Fitting a nanobody to an HNS binding protein

A surface that mixes hydrocarbon with charge poses a problem for any binder. Nonpolar groups gain from being covered, whereas charged groups give up water on burial and need a polar partner in return. The site considered here, on an HNS binding protein from an unclassified Studiervirinae phage, is such a surface, with both kinds of side chain spread over helices and neighbouring loops.

Target sequence: MSHPKHMTHKFNVSFDLKTVVPLEGAEAALQKIVAHHKENVENKVPVTKQTVFAGLVAEAYETKGIEAAVVELMRFNLREMLKDELSSLFHNTEIKTMSPVTIKVVRD

Starting nanobody: EVQLVESGGGLVQAGGSLRLSCVASGIFDDDQLTAWYRQPPGNERDWVATIYHDLTRYADSVKGRFTVSRDNAKNTLYLQMNSLEPEDTATYYCWDFDRMIWGQGTLVTVSS

This is the structural model for those sequences.
Amino acid sequence: MSHPKHMTHKFNVSFDLKTVVPLEGAEAALQKIVAHHKENVENKVPVTKQTVFAGLVAEAYETKGIEAAVVELMRFNLREMLKDELSSLFHNTEIKTMSPVTIKVVRD
Amino acid sequence: EVQLVESGGGLVQAGGSLRLSCVASGIFDDDQLTAWYRQPPGNERDWVATIYHDLTRYADSVKGRFTVSRDNAKNTLYLQMNSLEPEDTATYYCWDFDRMIWGQGTLVTVSS
Repeated sequence: MSHPKHMTHKFNVSFDLKTVVPLEGAEAALQKIVAHHKENVENKVPVTKQTVFAGLVAEAYETKGIEAAVVELMRFNLREMLKDELSSLFHNTEIKTMSPVTIKVVRD
Repeated sequence: EVQLVESGGGLVQAGGSLRLSCVASGIFDDDQLTAWYRQPPGNERDWVATIYHDLTRYADSVKGRFTVSRDNAKNTLYLQMNSLEPEDTATYYCWDFDRMIWGQGTLVTVSS
């Protein structure tokens, strides 16, 4: 029986964040997203990760209101920002893979 | 490495219903931006529906007839297809936008 050539372990990492979003800026950003989504649909722009997400946020804004849309916009931005910042960990050869970033909305 | 496996396809008469499943071999929950696509015979893959948390979107051709949902505990994505039409005949694929992986597909045939 040969010795293993390396050790492999999986870790789960979690933490809480608190965000503060100015409503004026959020509303302006959401209106741009809605306009862009409408343009994408009218022009039959191919469905991509970004166009899919823009459509999801636009629908949340139109059907569930500004708070629901802001929550989903922030969740997406946080996961993409964290993914980008964490990408530097792969310069370390010991970290080979990472699952997609999980963002949960924490209720009080 | 995560794999996606679709099931639930088959032959159904027009007006009928079918529920498709996509089971992942790893974490496959609300935080995954996921979708159903379909490929009609001799055509390209077309987007059908997307789900992210409690948000859903549908292609116009299926809106009101199809419902996408998920069971996080089972790492499973569902597509409930009602009022099926012959134009819904296609191989249906599960897609993970974050991992950029497809399932193998499940064939749905709707007869008139």

Every structure and every change in binding described here is a computed prediction, and none is measured. Residues are numbered sequentially along each chain, without an antibody numbering scheme. All edits are in the nanobody, and each mutant is made from and compared with the current lead, the best design so far. That is initially the starting nanobody, which cannot be placed reliably on the target.

1. The edits D31Q in CDR1 and R57L in CDR2 together come out far ahead in the prediction. A defined complex appears, with Q31 resting against target T102 and hydrogen bonding to the backbone of target I103. L57 lies over target G55, where the absence of a side chain plausibly leaves room for a nonpolar group on the helix surface. Credit cannot be divided between the edits, and both pass into the current lead.

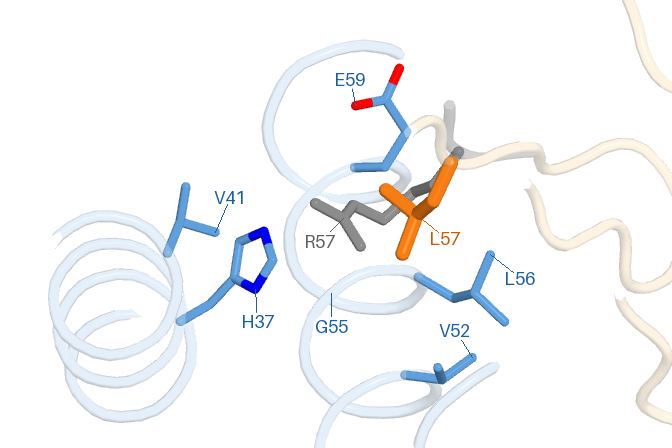
R57L beside target H37, V52, G55, L56 and E59, with the old side chain gray, the new one orange and target residues blue. In every panel, a dashed line is a polar contact in that particular model; the text follows the consensus of the predictions, so the two can differ.

2. F97L, in CDR3, is predicted to be very harmful. The phenyl ring lies against target T48, K49 and V52, whereas leucine only grazes the latter two. Both side chains are nonpolar, so the ring's breadth and reach are probably what matter. F97 stays.

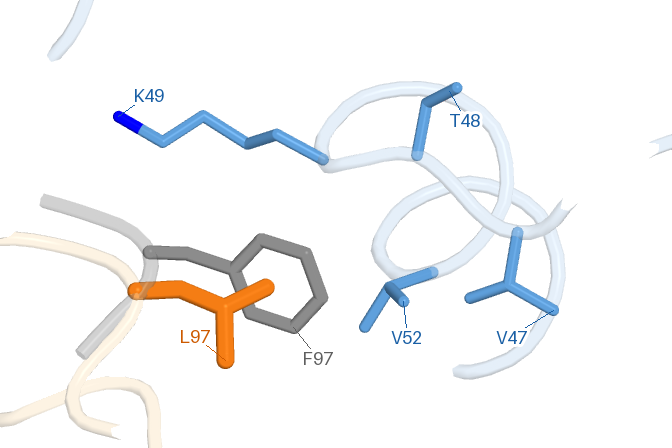
F97L beside target V47, T48, K49 and V52.

3. Combining T50S and L57P in CDR2 is expected to hurt greatly. In the current lead, T50 touches target V52 and L56 while L57 covers target G55, but the mutant has no reliable binding position. Serine lacks threonine's methyl group, and proline shortens the side chain and constrains the backbone. Either could be responsible, and neither is kept.

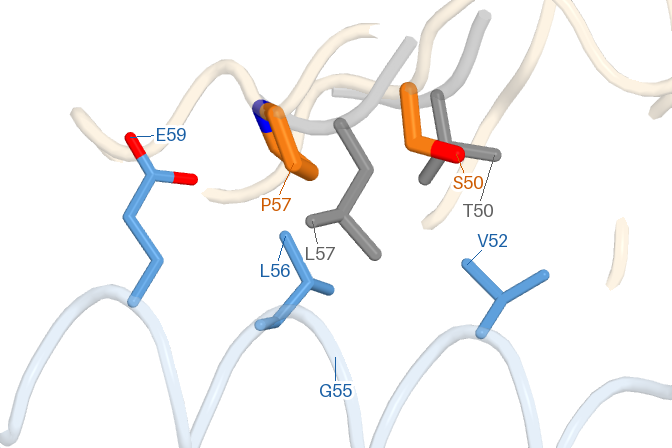
T50S and L57P with target V52, G55, L56 and E59.

4. H53N, in CDR2, is predicted to be harmless, leaving the design about level. Histidine leans on target R75 and hydrogen bonds to it; asparagine bonds to target E72 instead. Binder Q32 and Y52 lose touch with target P100 and R79, respectively. One polar partner seems to substitute for another, but with no gain the current lead retains H53.

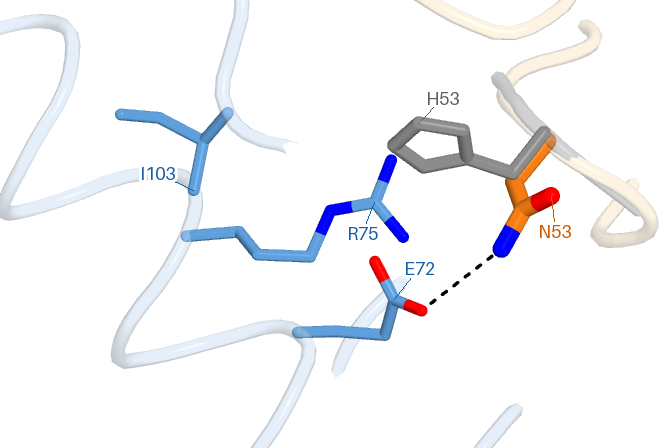
H53N among target E72, R75 and I103.

5. With L55W in CDR2, the mutant comes out behind in the prediction. Leucine sits against target L56, A60 and E72. Tryptophan leaves L56, spreads to target E59 and K64, and hydrogen bonds to E72. Meanwhile binder T50 parts from target L56, and binder D54 loses its salt bridge to target K64. The large ring appears to make its contacts at its neighbours' expense, and it is dropped.

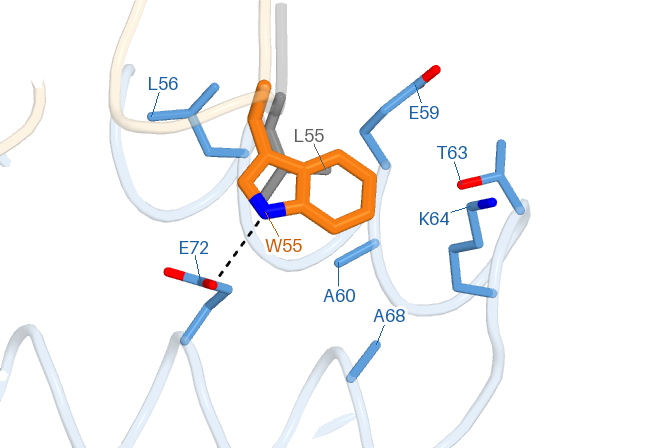
L55W near target L56, E59, A60, K64 and E72.

6. F97N is expected to hurt severely. The ring's contacts with target T48, K49 and V52 give way to a complex too uncertain to describe. A small, polar amide is presumably a poor cover for the hydrocarbon parts of these residues, in keeping with the leucine result. Phenylalanine is retained.

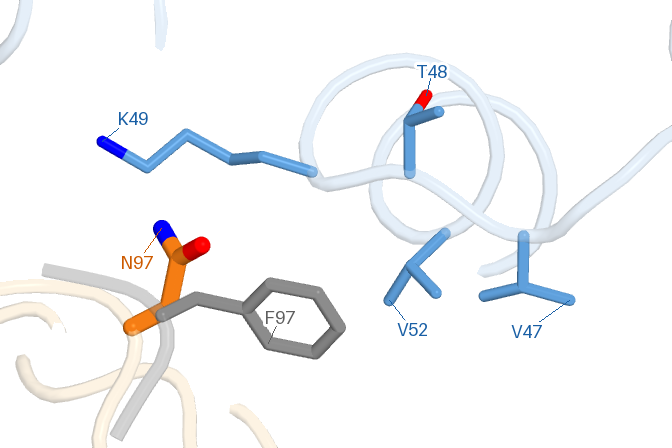
F97N laid onto the current lead's pose, beside target T48, K49 and V52.

7. The pair Q31Y and H53W is predicted to be strongly harmful. Q31 had hydrogen bonded to the backbone of target I103, and H53 to target R75; with bulky aromatics at both positions, no dependable arrangement emerges. Crowding or lost hydrogen bonds could explain this, at either position. Both edits are discarded.

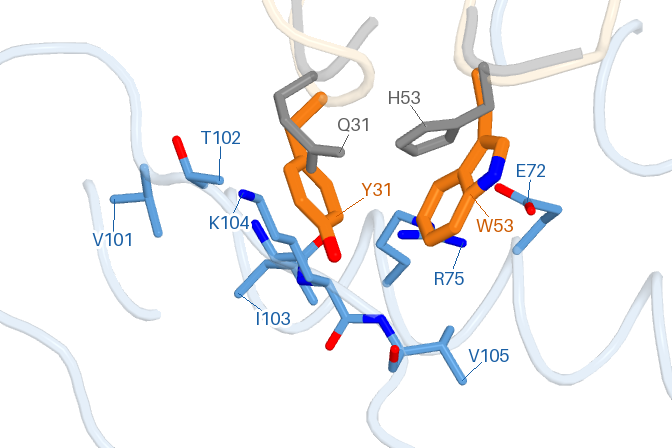
Q31Y and H53W superimposed on the current lead's pose, near target E72, R75, T102 and I103.

8. D30E, in CDR1, comes out ahead in the prediction. Neither acid makes a lasting contact with the target, so direct contacts do not explain the gain. Elsewhere, framework W47 meets target V52, binder Y52 moves from target R79 to F76, binder L55 reaches target K64, and binder Q32 leaves target P100. The extra methylene may let the nanobody settle differently. This mutant becomes the current lead.

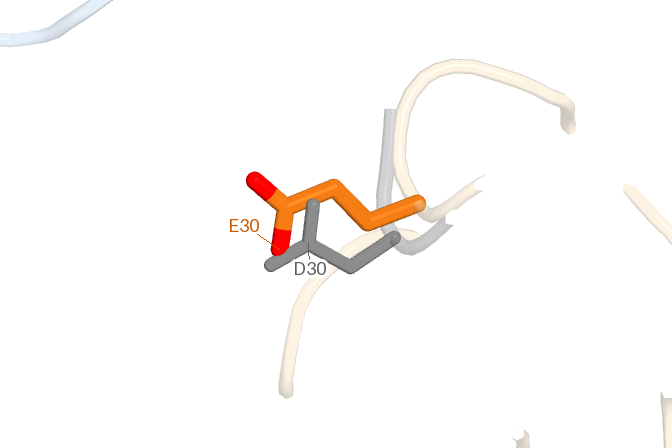
D30E, with no target residue close enough to be drawn.

9. H53N, now in the E30 background, is expected to hurt. Histidine rests on target R75, but asparagine merely brushes R75 and E72, without the hydrogen bond it made in mutant 4. Binder Y52 and L55 also lose target F76 and K64, although binder D54 escapes the like charge of target E72. The substitution seems tolerable only when the amide finds a partner, and H53 remains.

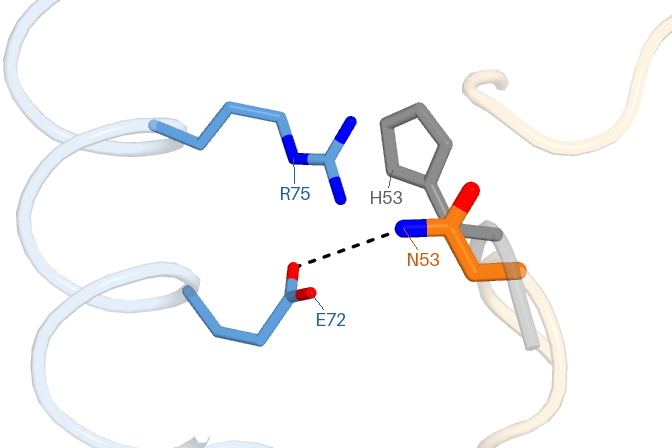
H53N with target E72 and R75.

10. Q31G together with L57R comes out far behind in the prediction. Glutamine touches target T102 and makes a backbone hydrogen bond with target R79, whereas glycine hardly reaches either. Arginine keeps leucine's contacts with target G55 and L56 and adds a salt bridge to target E59, while binder W47 and Y52 lose target V52 and F76. The new ion pair does not rescue the combination, which is set aside.

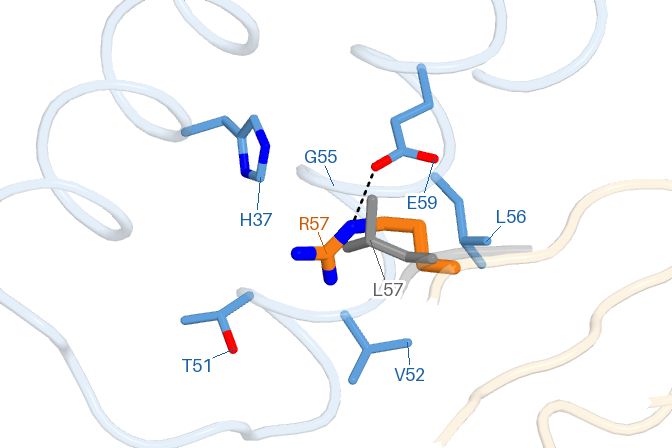
L57R near target H37, G55, L56 and E59.

11. The adjacent CDR2 edits D54M and L55F are predicted to be highly harmful. D54 forms a salt bridge with target K64, albeit near the like charge of target E72, and L55 nestles among target L56, A60, K64 and E72. The mutant cannot be positioned with confidence. Methionine forfeits the ion pair and phenylalanine adds bulk, either of which might be the cause. Neither carries forward.

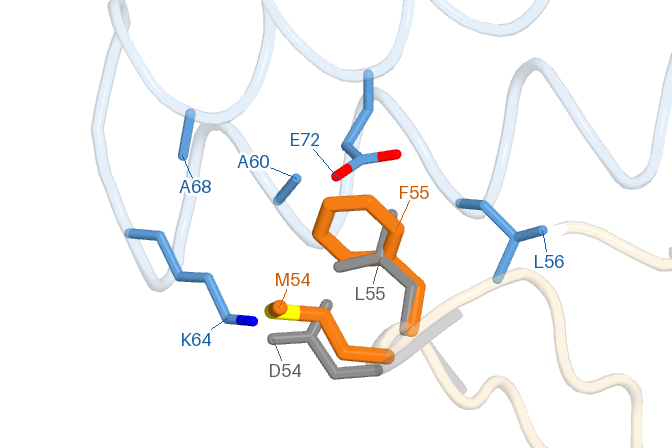
D54M and L55F laid onto the current lead's pose, by target L56, A60, K64 and E72.

12. Introducing L55R and L57D is expected to hurt badly. The leucines share contact with target L56, and their charged replacements yield no trustworthy complex. Arginine could be repelled by target K64 and aspartate by target E59, and both are costly to strip of water. The leucines stay.

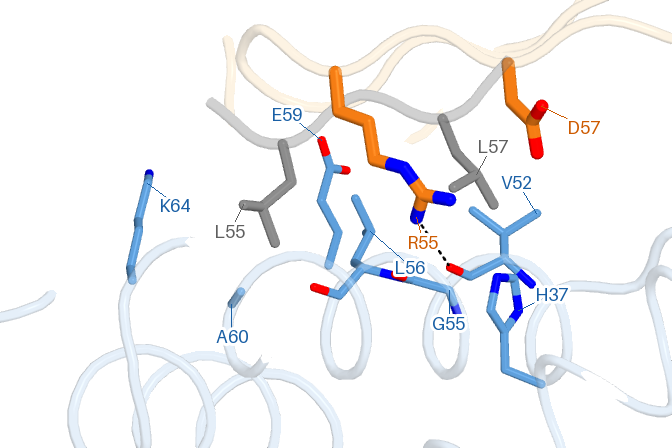
L55R and L57D amid target G55, L56, E59, A60 and K64.

13. L55N alone is predicted to be harmful. Asparagine gives up leucine's contacts with target L56 and A60 but hydrogen bonds to target K64 and E72, and binder D54 gains a backbone hydrogen bond with K64. Binder Y52 shifts from target F76 to R75 and R79. In this setting the new bonds apparently fail to repay the lost nonpolar contact, so the current lead is unchanged.

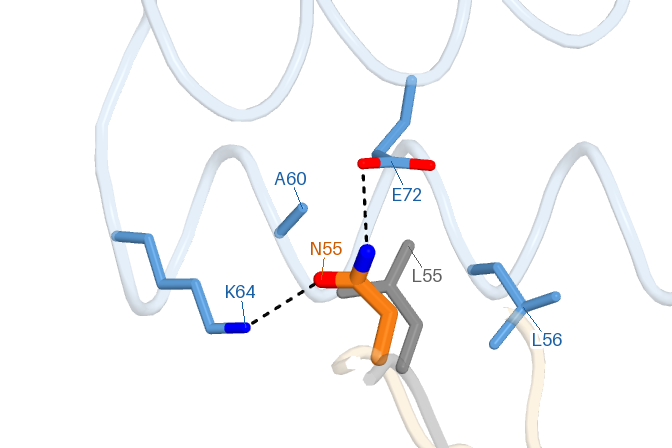
L55N among target L56, A60, K64 and E72.

14. The mutant bearing T50F and L55W comes out a long way behind in the prediction. T50 and L55 both touch target L56 in the current lead, and with large rings in their places no convincing fit is found. Crowding is a reasonable inference. Tryptophan was already unfavorable in mutant 5, so the share due to T50F is unclear; both are dropped.

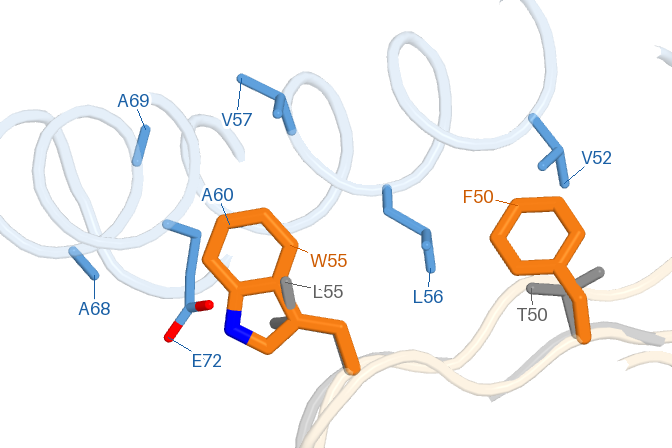
T50F and L55W overlaid on the current lead's pose, near target V52, L56, A60 and E72.

15. L57V is expected to hurt greatly. Valine touches target G55 and L56 just as leucine does, so the contact partners do not account for the result. Being shorter and branched next to the backbone, it may cover the helix less snugly. L57 is kept.

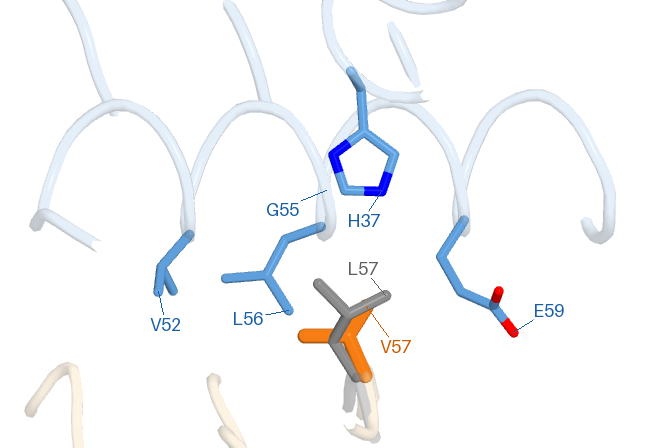
L57V beside target H37, V52, G55, L56 and E59.

16. L57T with the CDR3 edit D98W is predicted to be very harmful. D98 forms salt bridges with target K49 and R79, despite the nearby negative charge of target E80, while L57 covers target G55 and L56. The mutant's placement is unresolved. Tryptophan cannot form those ion pairs, but threonine shares the shape of the unfavorable valine, so either edit might suffice. Neither is adopted.

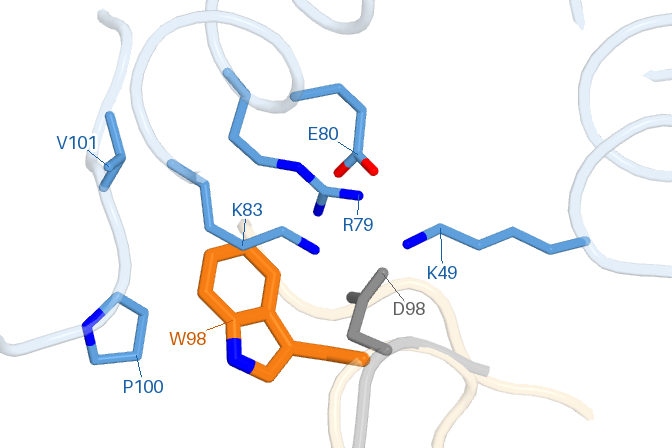
D98W laid onto the current lead's pose, near target K49, R79 and E80.

17. Q31H and F97N jointly come out far behind in the prediction. Histidine touches target T102 and K104 but lacks glutamine's backbone hydrogen bond with target R79. Asparagine leaves target T48 and V52 and only skims K49. Binder Y52 gains a hydrogen bond to target R79, yet binder W47, T50 and D98 lose target V52, L56 and K49, respectively. F97N was damaging alone, so this discarded pair says little about histidine.

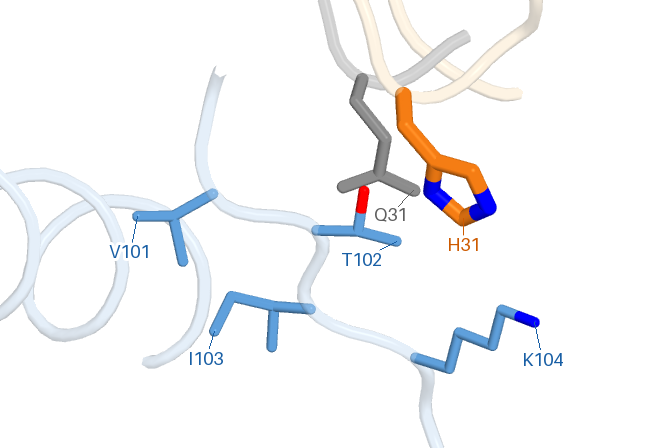
Q31H beside target V101, T102, I103 and K104.

18. The CDR2 combination Y52H and L55N is predicted to be helpful. Tyrosine lay against target F53 and F76; histidine keeps F76 and hydrogen bonds to target E72. N55 again trades nonpolar contact for hydrogen bonds to target K64 and E72. Binder D54 gains a backbone bond with K64 and sits clear of E72's charge, while binder Q31 adds contact with target R79 and a bond to the backbone of target V101. Only Y52H separates this from mutant 13, so histidine helps in the presence of N55, perhaps by completing a polar network around E72. Both edits enter the current lead.

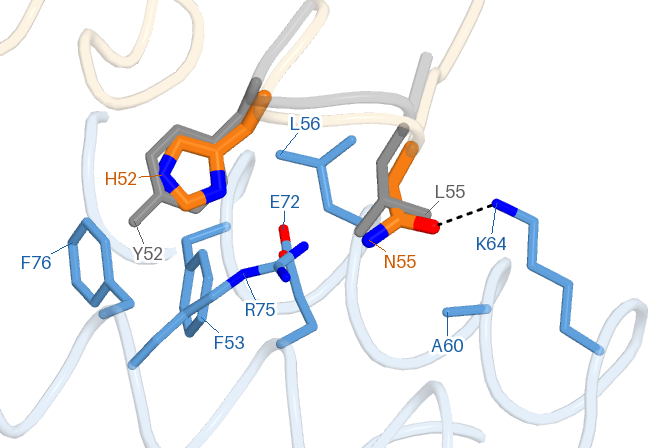
Y52H and L55N among target F53, K64, E72, R75 and F76.

19. N55Q with L57I is expected to hurt severely. The longer amide touches target L56, A60, K64 and E72 but loses asparagine's hydrogen bonds. Isoleucine keeps target G55, L56 and E59 but misses H37, which leucine reaches in the current lead. Binder H52 loses its packing against target E72, and binder Q31 gives up its newly gained contacts. Exact length and branching seem to matter, though the edits cannot be judged separately, and neither is kept.

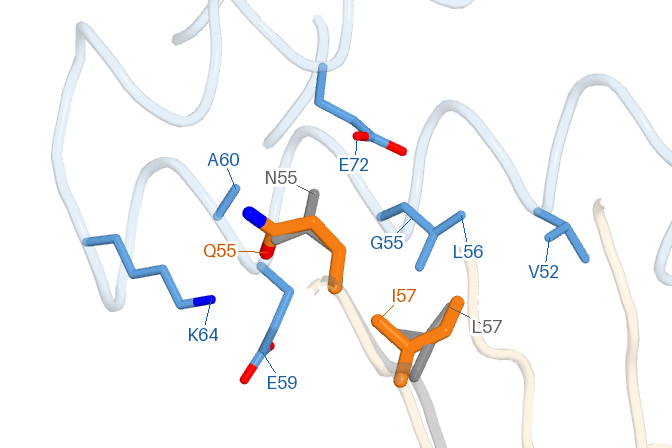
N55Q and L57I with target G55, L56, E59, A60, K64 and E72.

The best design overall is mutant 18, carrying D30E, D31Q, Y52H, L55N and R57L. It comes out far ahead of the starting nanobody in the prediction, and its modelled interface is moderately confident.

Final nanobody: EVQLVESGGGLVQAGGSLRLSCVASGIFDEQQLTAWYRQPPGNERDWVATIHHDNTLYADSVKGRFTVSRDNAKNTLYLQMNSLEPEDTATYYCWDFDRMIWGQGTLVTVSS

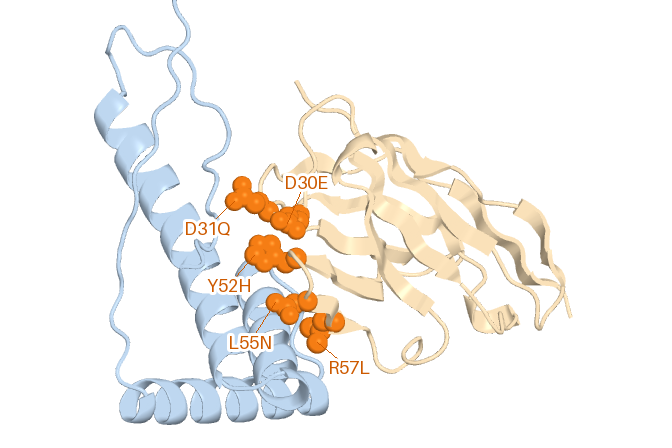
The whole final complex, with the target pale blue, the binder pale orange and side chains that differ from the start as orange spheres.

On the nonpolar part of this target, the predictions favor well-fitted hydrocarbon: an aromatic ring at binder position 97 against target T48, K49 and V52, and leucine at binder position 57 over target G55 and L56. Single edits give these preferences the firmest support. Binder L33, W47 and T50 add further cover around target V52.

On the charged part, they favor compact polar partners. Binder H52 and N55 together address target E72 and K64, and binder H53 meets target R75. Binder D54 pairs with target K64 and R75, and binder D98 with target K49 and R79, although neither acid is tested alone. Glutamine at binder position 31 bonds to the target backbone at V101 and I103, and glutamate at binder position 30 appears to help indirectly.

The predictions argue against shrinking binder F97, replacing binder L57 with a side chain branched next to the backbone, crowding position 55 with a large ring, or placing asparagine there while Y52 remains. An added hydrogen bond or salt bridge is not expected to help by itself when the surrounding fit is lost.